Client: The site I have in mind on this bacterial SMI1/KNR4 family protein features a loop glycine, which offers a binder only backbone to touch. My binder is an antibody Fv.

Target: MIPTYWRNFITVNDIIGCDFEVSEEDDLSQLGADMRIMSIEQCISEATECYPGIVALKEGYVPVAMCLAGSGDYYYIKTTEGENGSLYRVYHDAVDGNHIASSGIEKVLNRYVSLL

Starting design: VH: EVQLQESGPSLVKPSQTLSLTCSVTGDSITRHFWSWIRKFPGNKLEYMGYINHHGESGYHPSLKSRISITRDTSKNQYYLQLNSVTTEDTATYYCASDSGNVWGAGTTVTVSS VL: DIVLTQSPATLSVTPGDSVSLSCRASQSVGKGLHWYQQKSHESPRLLIKYASQSISGIPSRFSGSGSGTDFTLSINSVETEDFGMYFCQQSSKFPLTFGGGTKLEIK

The predicted pose of the binder on its target:
Amino acid sequence: MIPTYWRNFITVNDIIGCDFEVSEEDDLSQLGADMRIMSIEQCISEATECYPGIVALKEGYVPVAMCLAGSGDYYYIKTTEGENGSLYRVYHDAVDGNHIASSGIEKVLNRYVSLL
Amino acid sequence: EVQLQESGPSLVKPSQTLSLTCSVTGDSITRHFWSWIRKFPGNKLEYMGYINHHGESGYHPSLKSRISITRDTSKNQYYLQLNSVTTEDTATYYCASDSGNVWGAGTTVTVSS
Amino acid sequence: DIVLTQSPATLSVTPGDSVSLSCRASQSVGKGLHWYQQKSHESPRLLIKYASQSISGIPSRFSGSGSGTDFTLSINSVETEDFGMYFCQQSSKFPLTFGGGTKLEIK
Repeated sequence: MIPTYWRNFITVNDIIGCDFEVSEEDDLSQLGADMRIMSIEQCISEATECYPGIVALKEGYVPVAMCLAGSGDYYYIKTTEGENGSLYRVYHDAVDGNHIASSGIEKVLNRYVSLL
Repeated sequence: EVQLQESGPSLVKPSQTLSLTCSVTGDSITRHFWSWIRKFPGNKLEYMGYINHHGESGYHPSLKSRISITRDTSKNQYYLQLNSVTTEDTATYYCASDSGNVWGAGTTVTVSS
Repeated sequence: DIVLTQSPATLSVTPGDSVSLSCRASQSVGKGLHWYQQKSHESPRLLIKYASQSISGIPSRFSGSGSGTDFTLSINSVETEDFGMYFCQQSSKFPLTFGGGTKLEIK
């Protein structure tokens, strides 16, 4: 389920459907990130109906932004990290059996609030 | 396991619309990201665009005015429409999972009067 | 658009030779560079993802290296089944782009 602190973050800042870019220099994974913030309905659909979201959810990762680069590598938060948590990229082929491969997740920002 | 098969006409006249179908077996198309890619004579590959998990599409800028990628989840199929074709659109067209993990067999389309 | 330049365009070798194929990007793609093989009358096949990650079912003689702008696909001891086209592809920036290919052919 999508945590309340994330729901508040996107509602208070009015960023649903807005595009964000993280430069290659600022992206901790050094790839650069072009994203669009998903609605709660889209986040739930991605987490419960799509891969890798179905598997990532079991490990506490929930999808929060879609990829605009065309790679299919969406952006996630880890719910155990709370409102001071990081933003992650989860690669579209990250699933290894019933878990997410360690090489299939990379940190993009130390704190997701840094998108603003 | 995931298998893709393209279908559609092999010959299309200039100015007409090229319409192709990708039939997917082995998983639901709502669980994956899907692409259309074409290969021109001379071995040049072009990424045409995608349709994401939510049914939203992204298109190569050079094609944006004349391309449409759509899906029908009940048939487990997704589609390419390319309007106003010219002989320069002659190519082998592939559907592919994600950005190229698994490819269909390809279908050759010739645009000729 | 990010341009990927592959060299050489054609590489003629004898089975048993070890070879390296180059892909250079017009701007950094980080590790977002993938390698495909396409034999005559076949669909492309993914060989290496994210510059150096192996793919299940691909012979271990294929390996990849590089990051940023300069990438290499290495084939140790080429086999007769390896002849065909090799393409690189970047997934860092939209639109996704392919290199022009390297043809690996028998000498």

Consultant: That is target Gly70, with Tyr51, His92 and several acidic residues elsewhere in the site. Numbering runs sequentially along each chain, rather than by an antibody scheme. Binder residues carry VH or VL, and the rest are the target's. All structures and outcomes here are computed, with no experiment behind them.

Client: The starting design is the running best for now. What does VH E56Y do?

Consultant: It scores below the start. In CDR-H2, VH Glu56 hydrogen-bonds to Gln42, whereas the tyrosine variant has no reliable pose. A bulky ring may be a poor substitute for that carboxylate.

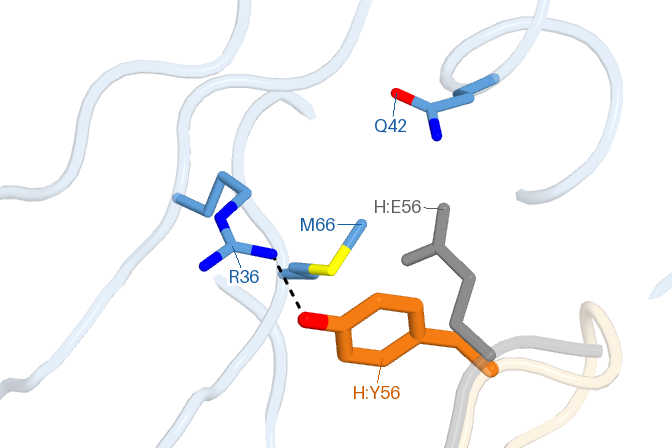
VH E56Y near Arg36, Gln42 and Met66, with the old side chain gray, the new one orange and target residues blue. Here and below, any dashes link polar atoms that lie close in one sampled model; a bond that most other predictions lack is treated as absent in the text.

Client: And VL G30W, in CDR-L1?

Consultant: That ranks far lower. VL Gly30 only grazes Glu24, Gln30 and Leu31, and with tryptophan the complex cannot be placed confidently. The loop may lack room for an indole, or need glycine's backbone flexibility.

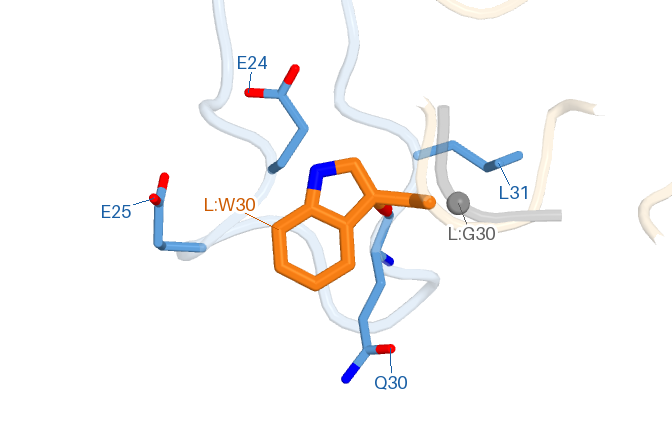
VL G30W with target Glu24, Glu25, Gln30 and Leu31.

Client: What about VH D98F, in CDR-H3?

Consultant: It scores below the running best. VH Asp98 rests against His92. Phenylalanine could in principle stack on a histidine, but no dependable pose emerges, so a small polar group seems better suited.

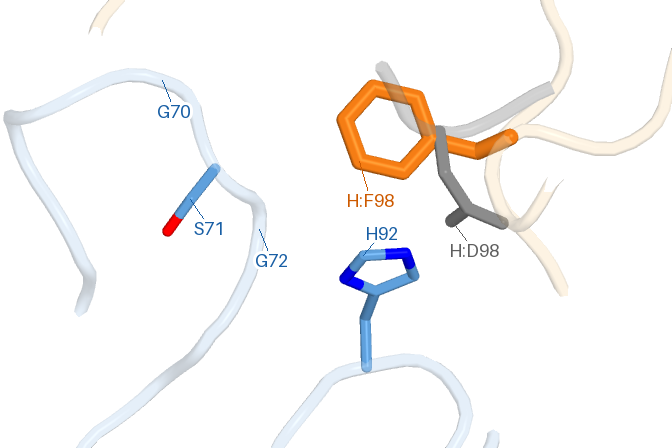
VH D98F beside Gly70, Ser71, Gly72 and His92.

Client: How does VL F94R/L96R fare, in CDR-L3?

Consultant: It ranks about level and is not kept. VL Phe94 and VL Leu96 lie against Ala69 and Gly70. In a shifted pose, VL Arg94 hydrogen-bonds to the backbone of Gly70 and Ser71, and VL Arg96 to His92. Contacts with Asp93 grow, but VH lets go of Gln42 and VH Asn101 loses its bond to His92. The gains and losses appear to cancel.

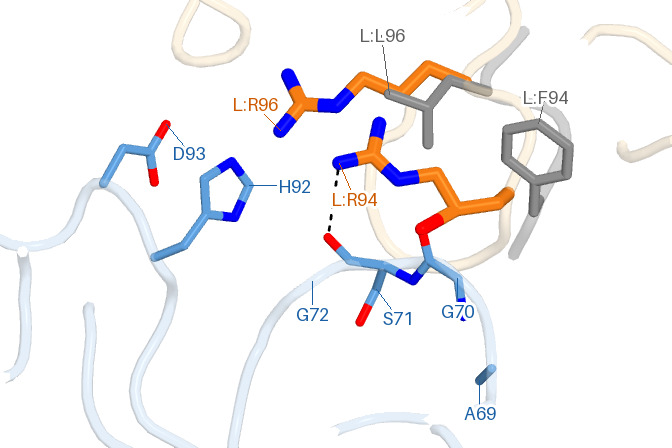
VL F94R/L96R near Ala69, Gly70, Ser71 and His92, with the old binder laid onto the new pose.

Client: Next is VL S28A, in CDR-L1.

Consultant: The ranking hardly moves, and the start stays. VL Ser28 hydrogen-bonds to Glu24, which alanine merely brushes. That bond evidently contributes little.

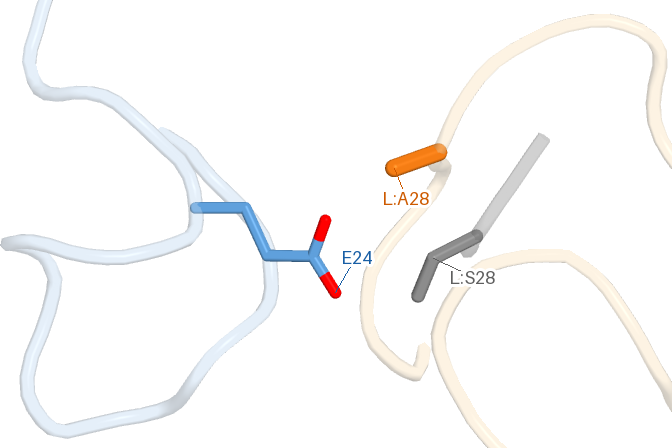
VL S28A beside Glu24.

Client: What happens with VH E56A/VL K93R?

Consultant: The pair ranks lower. Alanine cannot make the VH Glu56 bond to Gln42, and in CDR-L3 the edit replaces VL Lys93, which forms salt bridges with Glu21 and Asp34. Arginine keeps the charge in a different shape, but the pose is uncertain and either edit could be responsible.

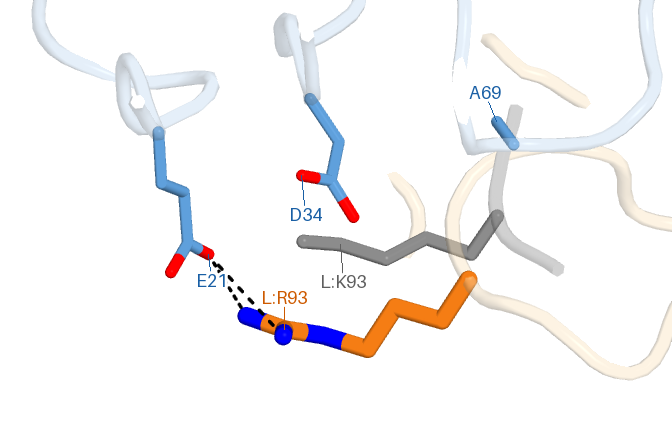
VL K93R with Glu21, Asp34 and Ala69.

Client: And VL G30Q?

Consultant: Glutamine scores below the running best. The glycine's light touch on Glu24, Gln30 and Leu31 gives way to an unreliable pose. Since a flexible polar side chain also fares poorly, having no side chain may be what matters here.

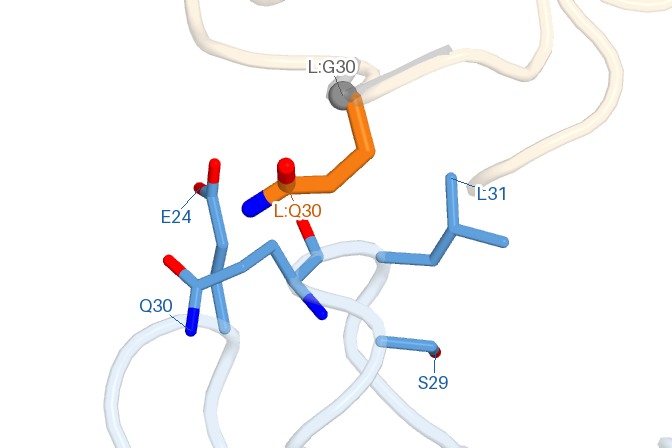
VL G30Q near Glu24, Ser29, Gln30 and Leu31, with the variant laid onto the earlier pose.

Client: What about VH D98Q/VL G30L?

Consultant: Together they rank far lower. The edits replace the aspartate against His92 and the glycine near Leu31, and no trustworthy pose results. Both positions have already resisted larger residues, though this step cannot divide the blame.

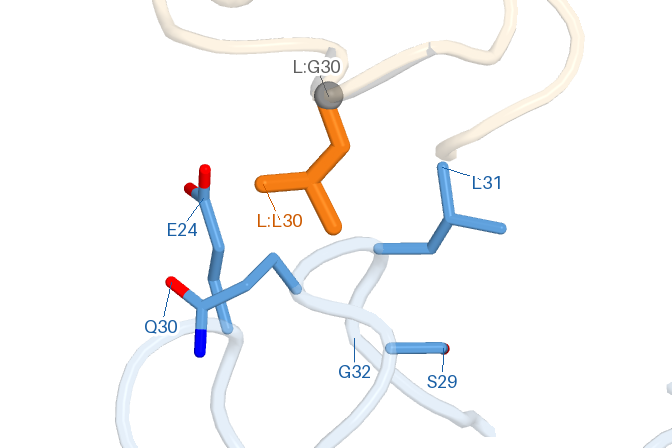
VL G30L near Glu24, Gln30 and Leu31, with the variant laid onto the earlier pose.

Client: How about VH F33Y/S99D?

Consultant: This ranks lower than the start. In CDR-H1, VH Phe33 lies on Gly70 and Gly72, while VH Ser99 in CDR-H3 skims Gly70, Ser71 and His92. The variant's pose is unresolved. An extra hydroxyl might crowd the loop, or a new negative charge might be unwelcome near Asp93.

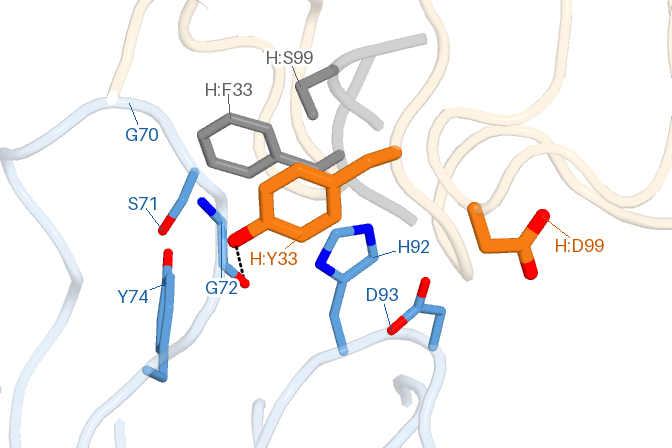
VH F33Y/S99D with Gly70, Ser71, Gly72, His92 and Asp93.

Client: And VH F33Q?

Consultant: It scores above the start and becomes the running best. Where the ring simply rested on Gly70 and Gly72, glutamine hydrogen-bonds to the Gly70 backbone. VH Arg31 also gains a bond to the Glu49 backbone. Glycine leaves its peptide groups accessible, which probably suits an amide partner.

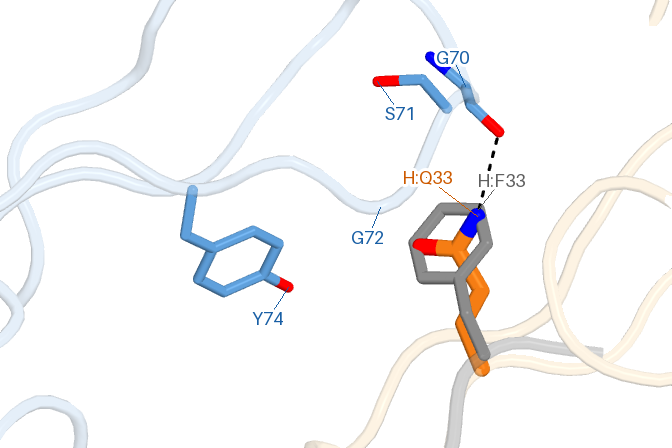
VH F33Q beside Gly70, Ser71, Gly72 and Tyr74.

Client: With that in place, what does VH Y50D do?

Consultant: It ranks lower. VH Tyr50 in CDR-H2 covers Gly70, and the short aspartate scarcely reaches it. Polarity alone seems insufficient around this glycine, and this position probably needs the ring's size.

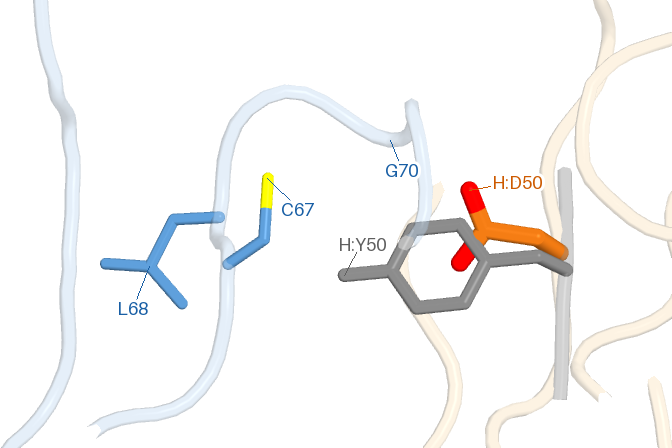
VH Y50D with Cys67, Leu68 and Gly70.

Client: Then VL Y50F/Q53S, in CDR-L2?

Consultant: That scores below the running best. VL Tyr50 hydrogen-bonds to Asp73 and leans on Tyr91. Phenylalanine keeps Tyr91 and spreads toward Asp93, Ala94, Ser103 and Gly104, but cannot make the bond. VL position 53 stays marginal near Ser103. The pose shifts, VL Lys93 trades Glu21 for Glu24, and VH Asn101 loses its His92 bond. I suspect the missing hydroxyl, though it is not isolated.

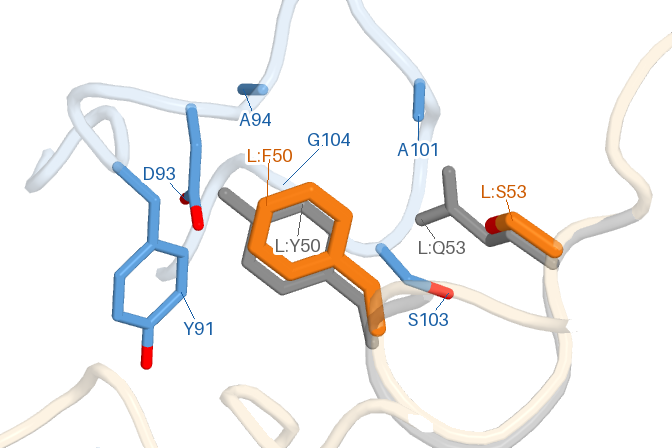
VL Y50F/Q53S near Tyr91, Asp93, Ala94 and Ser103, with the old binder laid onto the new pose.

Client: What comes of VH N101V/VL L96Y?

Consultant: The variant ranks lower. In CDR-H3, VH Asn101 hydrogen-bonds to His92 and Asp93, while valine holds no lasting contact. VL Tyr96 gives up leucine's fit against Gly70 and only grazes Ser71, Asp73 and His92. The pose moves, breaking the VH Gln33 bond to Gly70 and the VH Arg31 bond to Glu49. New bonds to His92 and Asp93 from other residues apparently do not compensate.

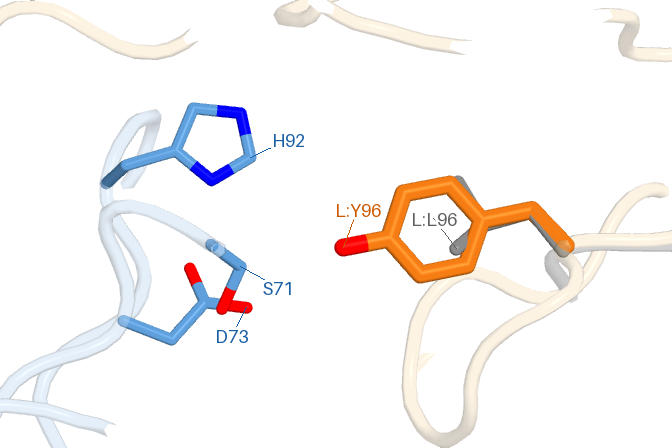
VL L96Y near Ser71, Asp73 and His92, with the old binder laid onto the new pose.

Client: And VH Y50T/VL F94L?

Consultant: It scores far below the running best. Threonine loses the tyrosine's contact with Gly70, and leucine retains Gly70 but not phenylalanine's contact with Ala69. The VH Gln33 bond and the VL Lys93 bridge to Glu21 also disappear. Shrinking both rings probably leaves the target loop poorly supported.

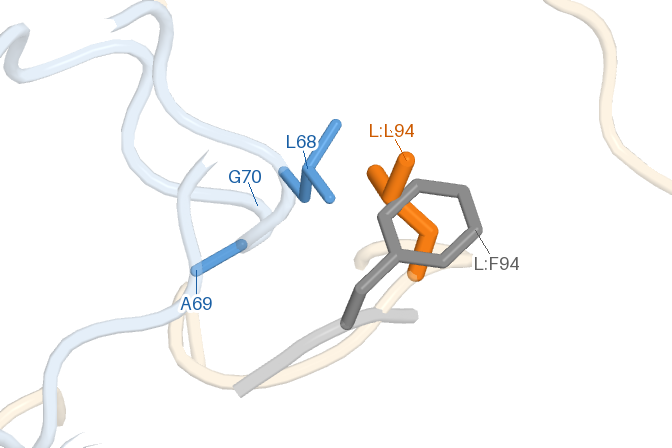
VL F94L with Leu68, Ala69 and Gly70.

Client: What about VL S91V, in CDR-L3?

Consultant: It ranks about the same and is not carried forward. Serine and valine both just skim Ala69 and Ser71, so the added nonpolar surface seems to find little use.

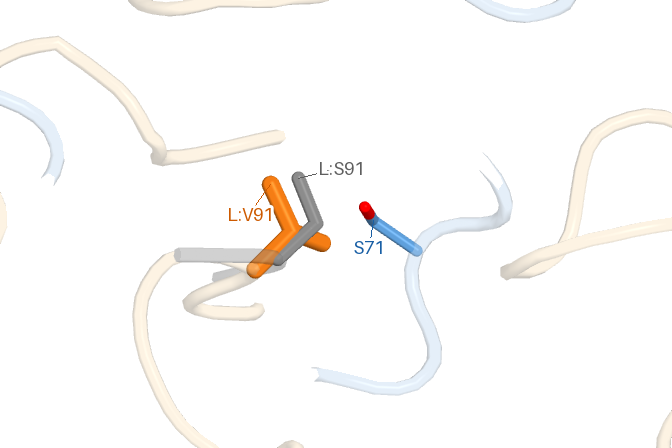
VL S91V beside Ser71.

Client: How does VH R31Q/VL L96I compare?

Consultant: The two designs are roughly tied, so the running best stands. In CDR-H1, glutamine still rests on Tyr51 but lacks arginine's backbone bonds with Glu49 and Tyr51. Isoleucine sits on Gly70 as leucine does. Those bonds may be dispensable, unless the isoleucine offsets their loss.

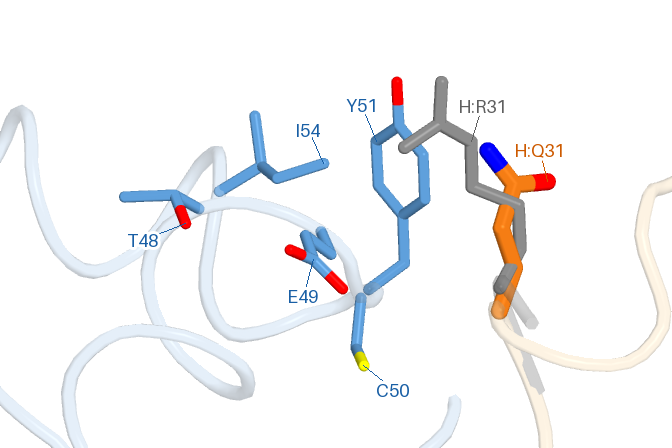
VH R31Q with Glu49, Cys50, Tyr51 and Ile54.

Client: Next, VL S28R/S92A?

Consultant: This ranks higher, and both edits join the running best. VL Ser28 by now only brushes Glu24, and arginine likewise makes faint contact, with Glu24 and Gln30. In CDR-L3, VL Ala92 settles against Leu31, which serine hardly reaches, and VL Gln53 gains a bond to the Ser103 backbone. A positive charge near a glutamate and a methyl against a leucine are both plausible benefits, but neither is tested alone.

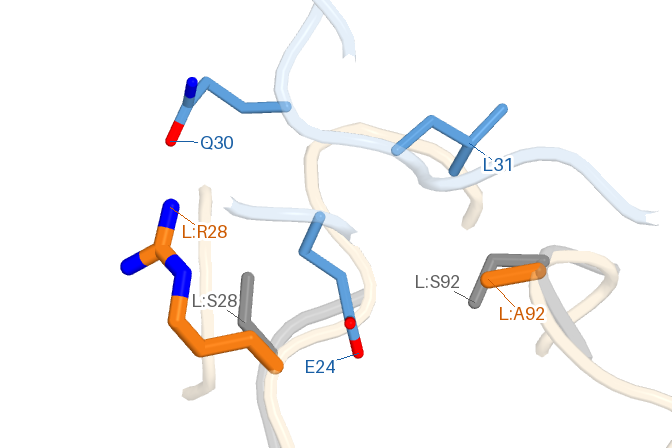
VL S28R/S92A with target Glu24, Gln30 and Leu31.

Client: And VH G58S, in CDR-H2?

Consultant: It scores above the running best and is kept. Neither residue has a stable contact with the target. Elsewhere, VH Arg31 meets Ile54 and VH Ser99 meets Ser71, while the VL Ala92 contact and the bonds from VL Gln53 to Ser103 and VH Asn101 to Asp93 vanish. Serine might steady the backbone, but the contacts do not explain the gain.

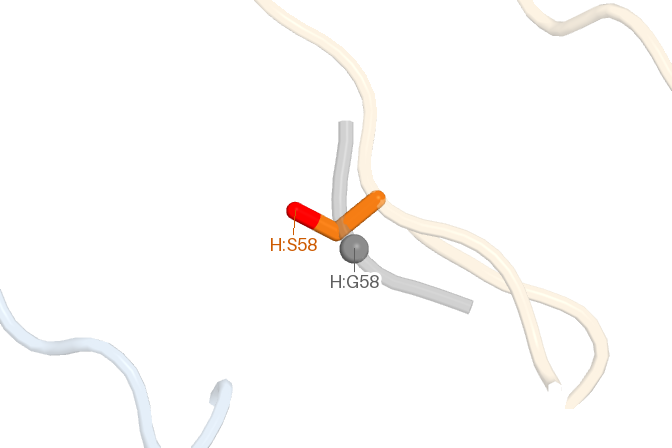
VH G58S, with no target residue close enough to be drawn.

Client: Which design is best overall?

Consultant: The one combining VH F33Q/G58S with VL S28R/S92A. It ranks far higher than the start and has a confidently predicted interface, though real binding is unknown.

Final design: VH: EVQLQESGPSLVKPSQTLSLTCSVTGDSITRHQWSWIRKFPGNKLEYMGYINHHGESSYHPSLKSRISITRDTSKNQYYLQLNSVTTEDTATYYCASDSGNVWGAGTTVTVSS VL: DIVLTQSPATLSVTPGDSVSLSCRASQRVGKGLHWYQQKSHESPRLLIKYASQSISGIPSRFSGSGSGTDFTLSINSVETEDFGMYFCQQSAKFPLTFGGGTKLEIK

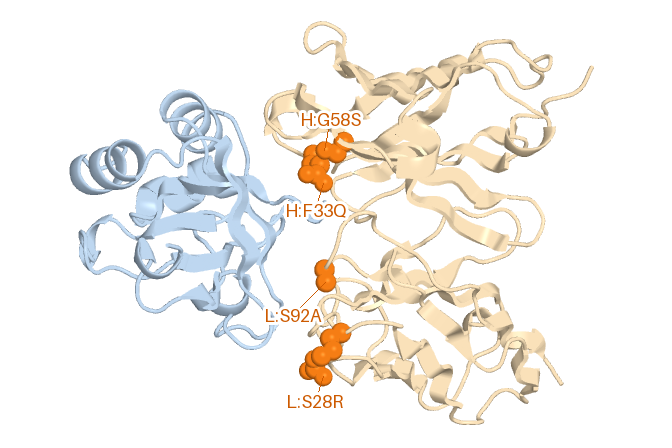
The final complex, with the target pale blue, the binder pale orange and side chains that differ from the start as orange spheres.

Client: So what does this target want from a binder?

Consultant: The predictions favor surrounding Ala69 and Gly70 with the rings of VH Tyr50 and VL Phe94 and an aliphatic residue at VL 96, while an amide at VH 33 bonds to the Gly70 backbone.

Around that core, they favor polar partners: VH Asp98 and VH Asn101 at His92, VL Tyr50 at Asp73, and VH His53 and VH His54 at Glu46. Positive charges meet the acidic residues, with VL Lys93 at Glu21 and Asp34, VL Lys49 at Asp93 and, in the final model, VL Arg28 at Glu24 and VL Lys31 at Glu106. The histidines, VL Lys49 and VL Lys31 are never edited, so their importance rests on contacts alone. VH 31 and VL 91 appear more tolerant, and serine is preferred to glycine at VH 58.

The predictions argue against adding a side chain at VL 30, putting an aromatic ring at VH 56 or VH 98, or shrinking VH Tyr50. They also give no advantage to new contacts that come with a shifted pose and the loss of existing bonds.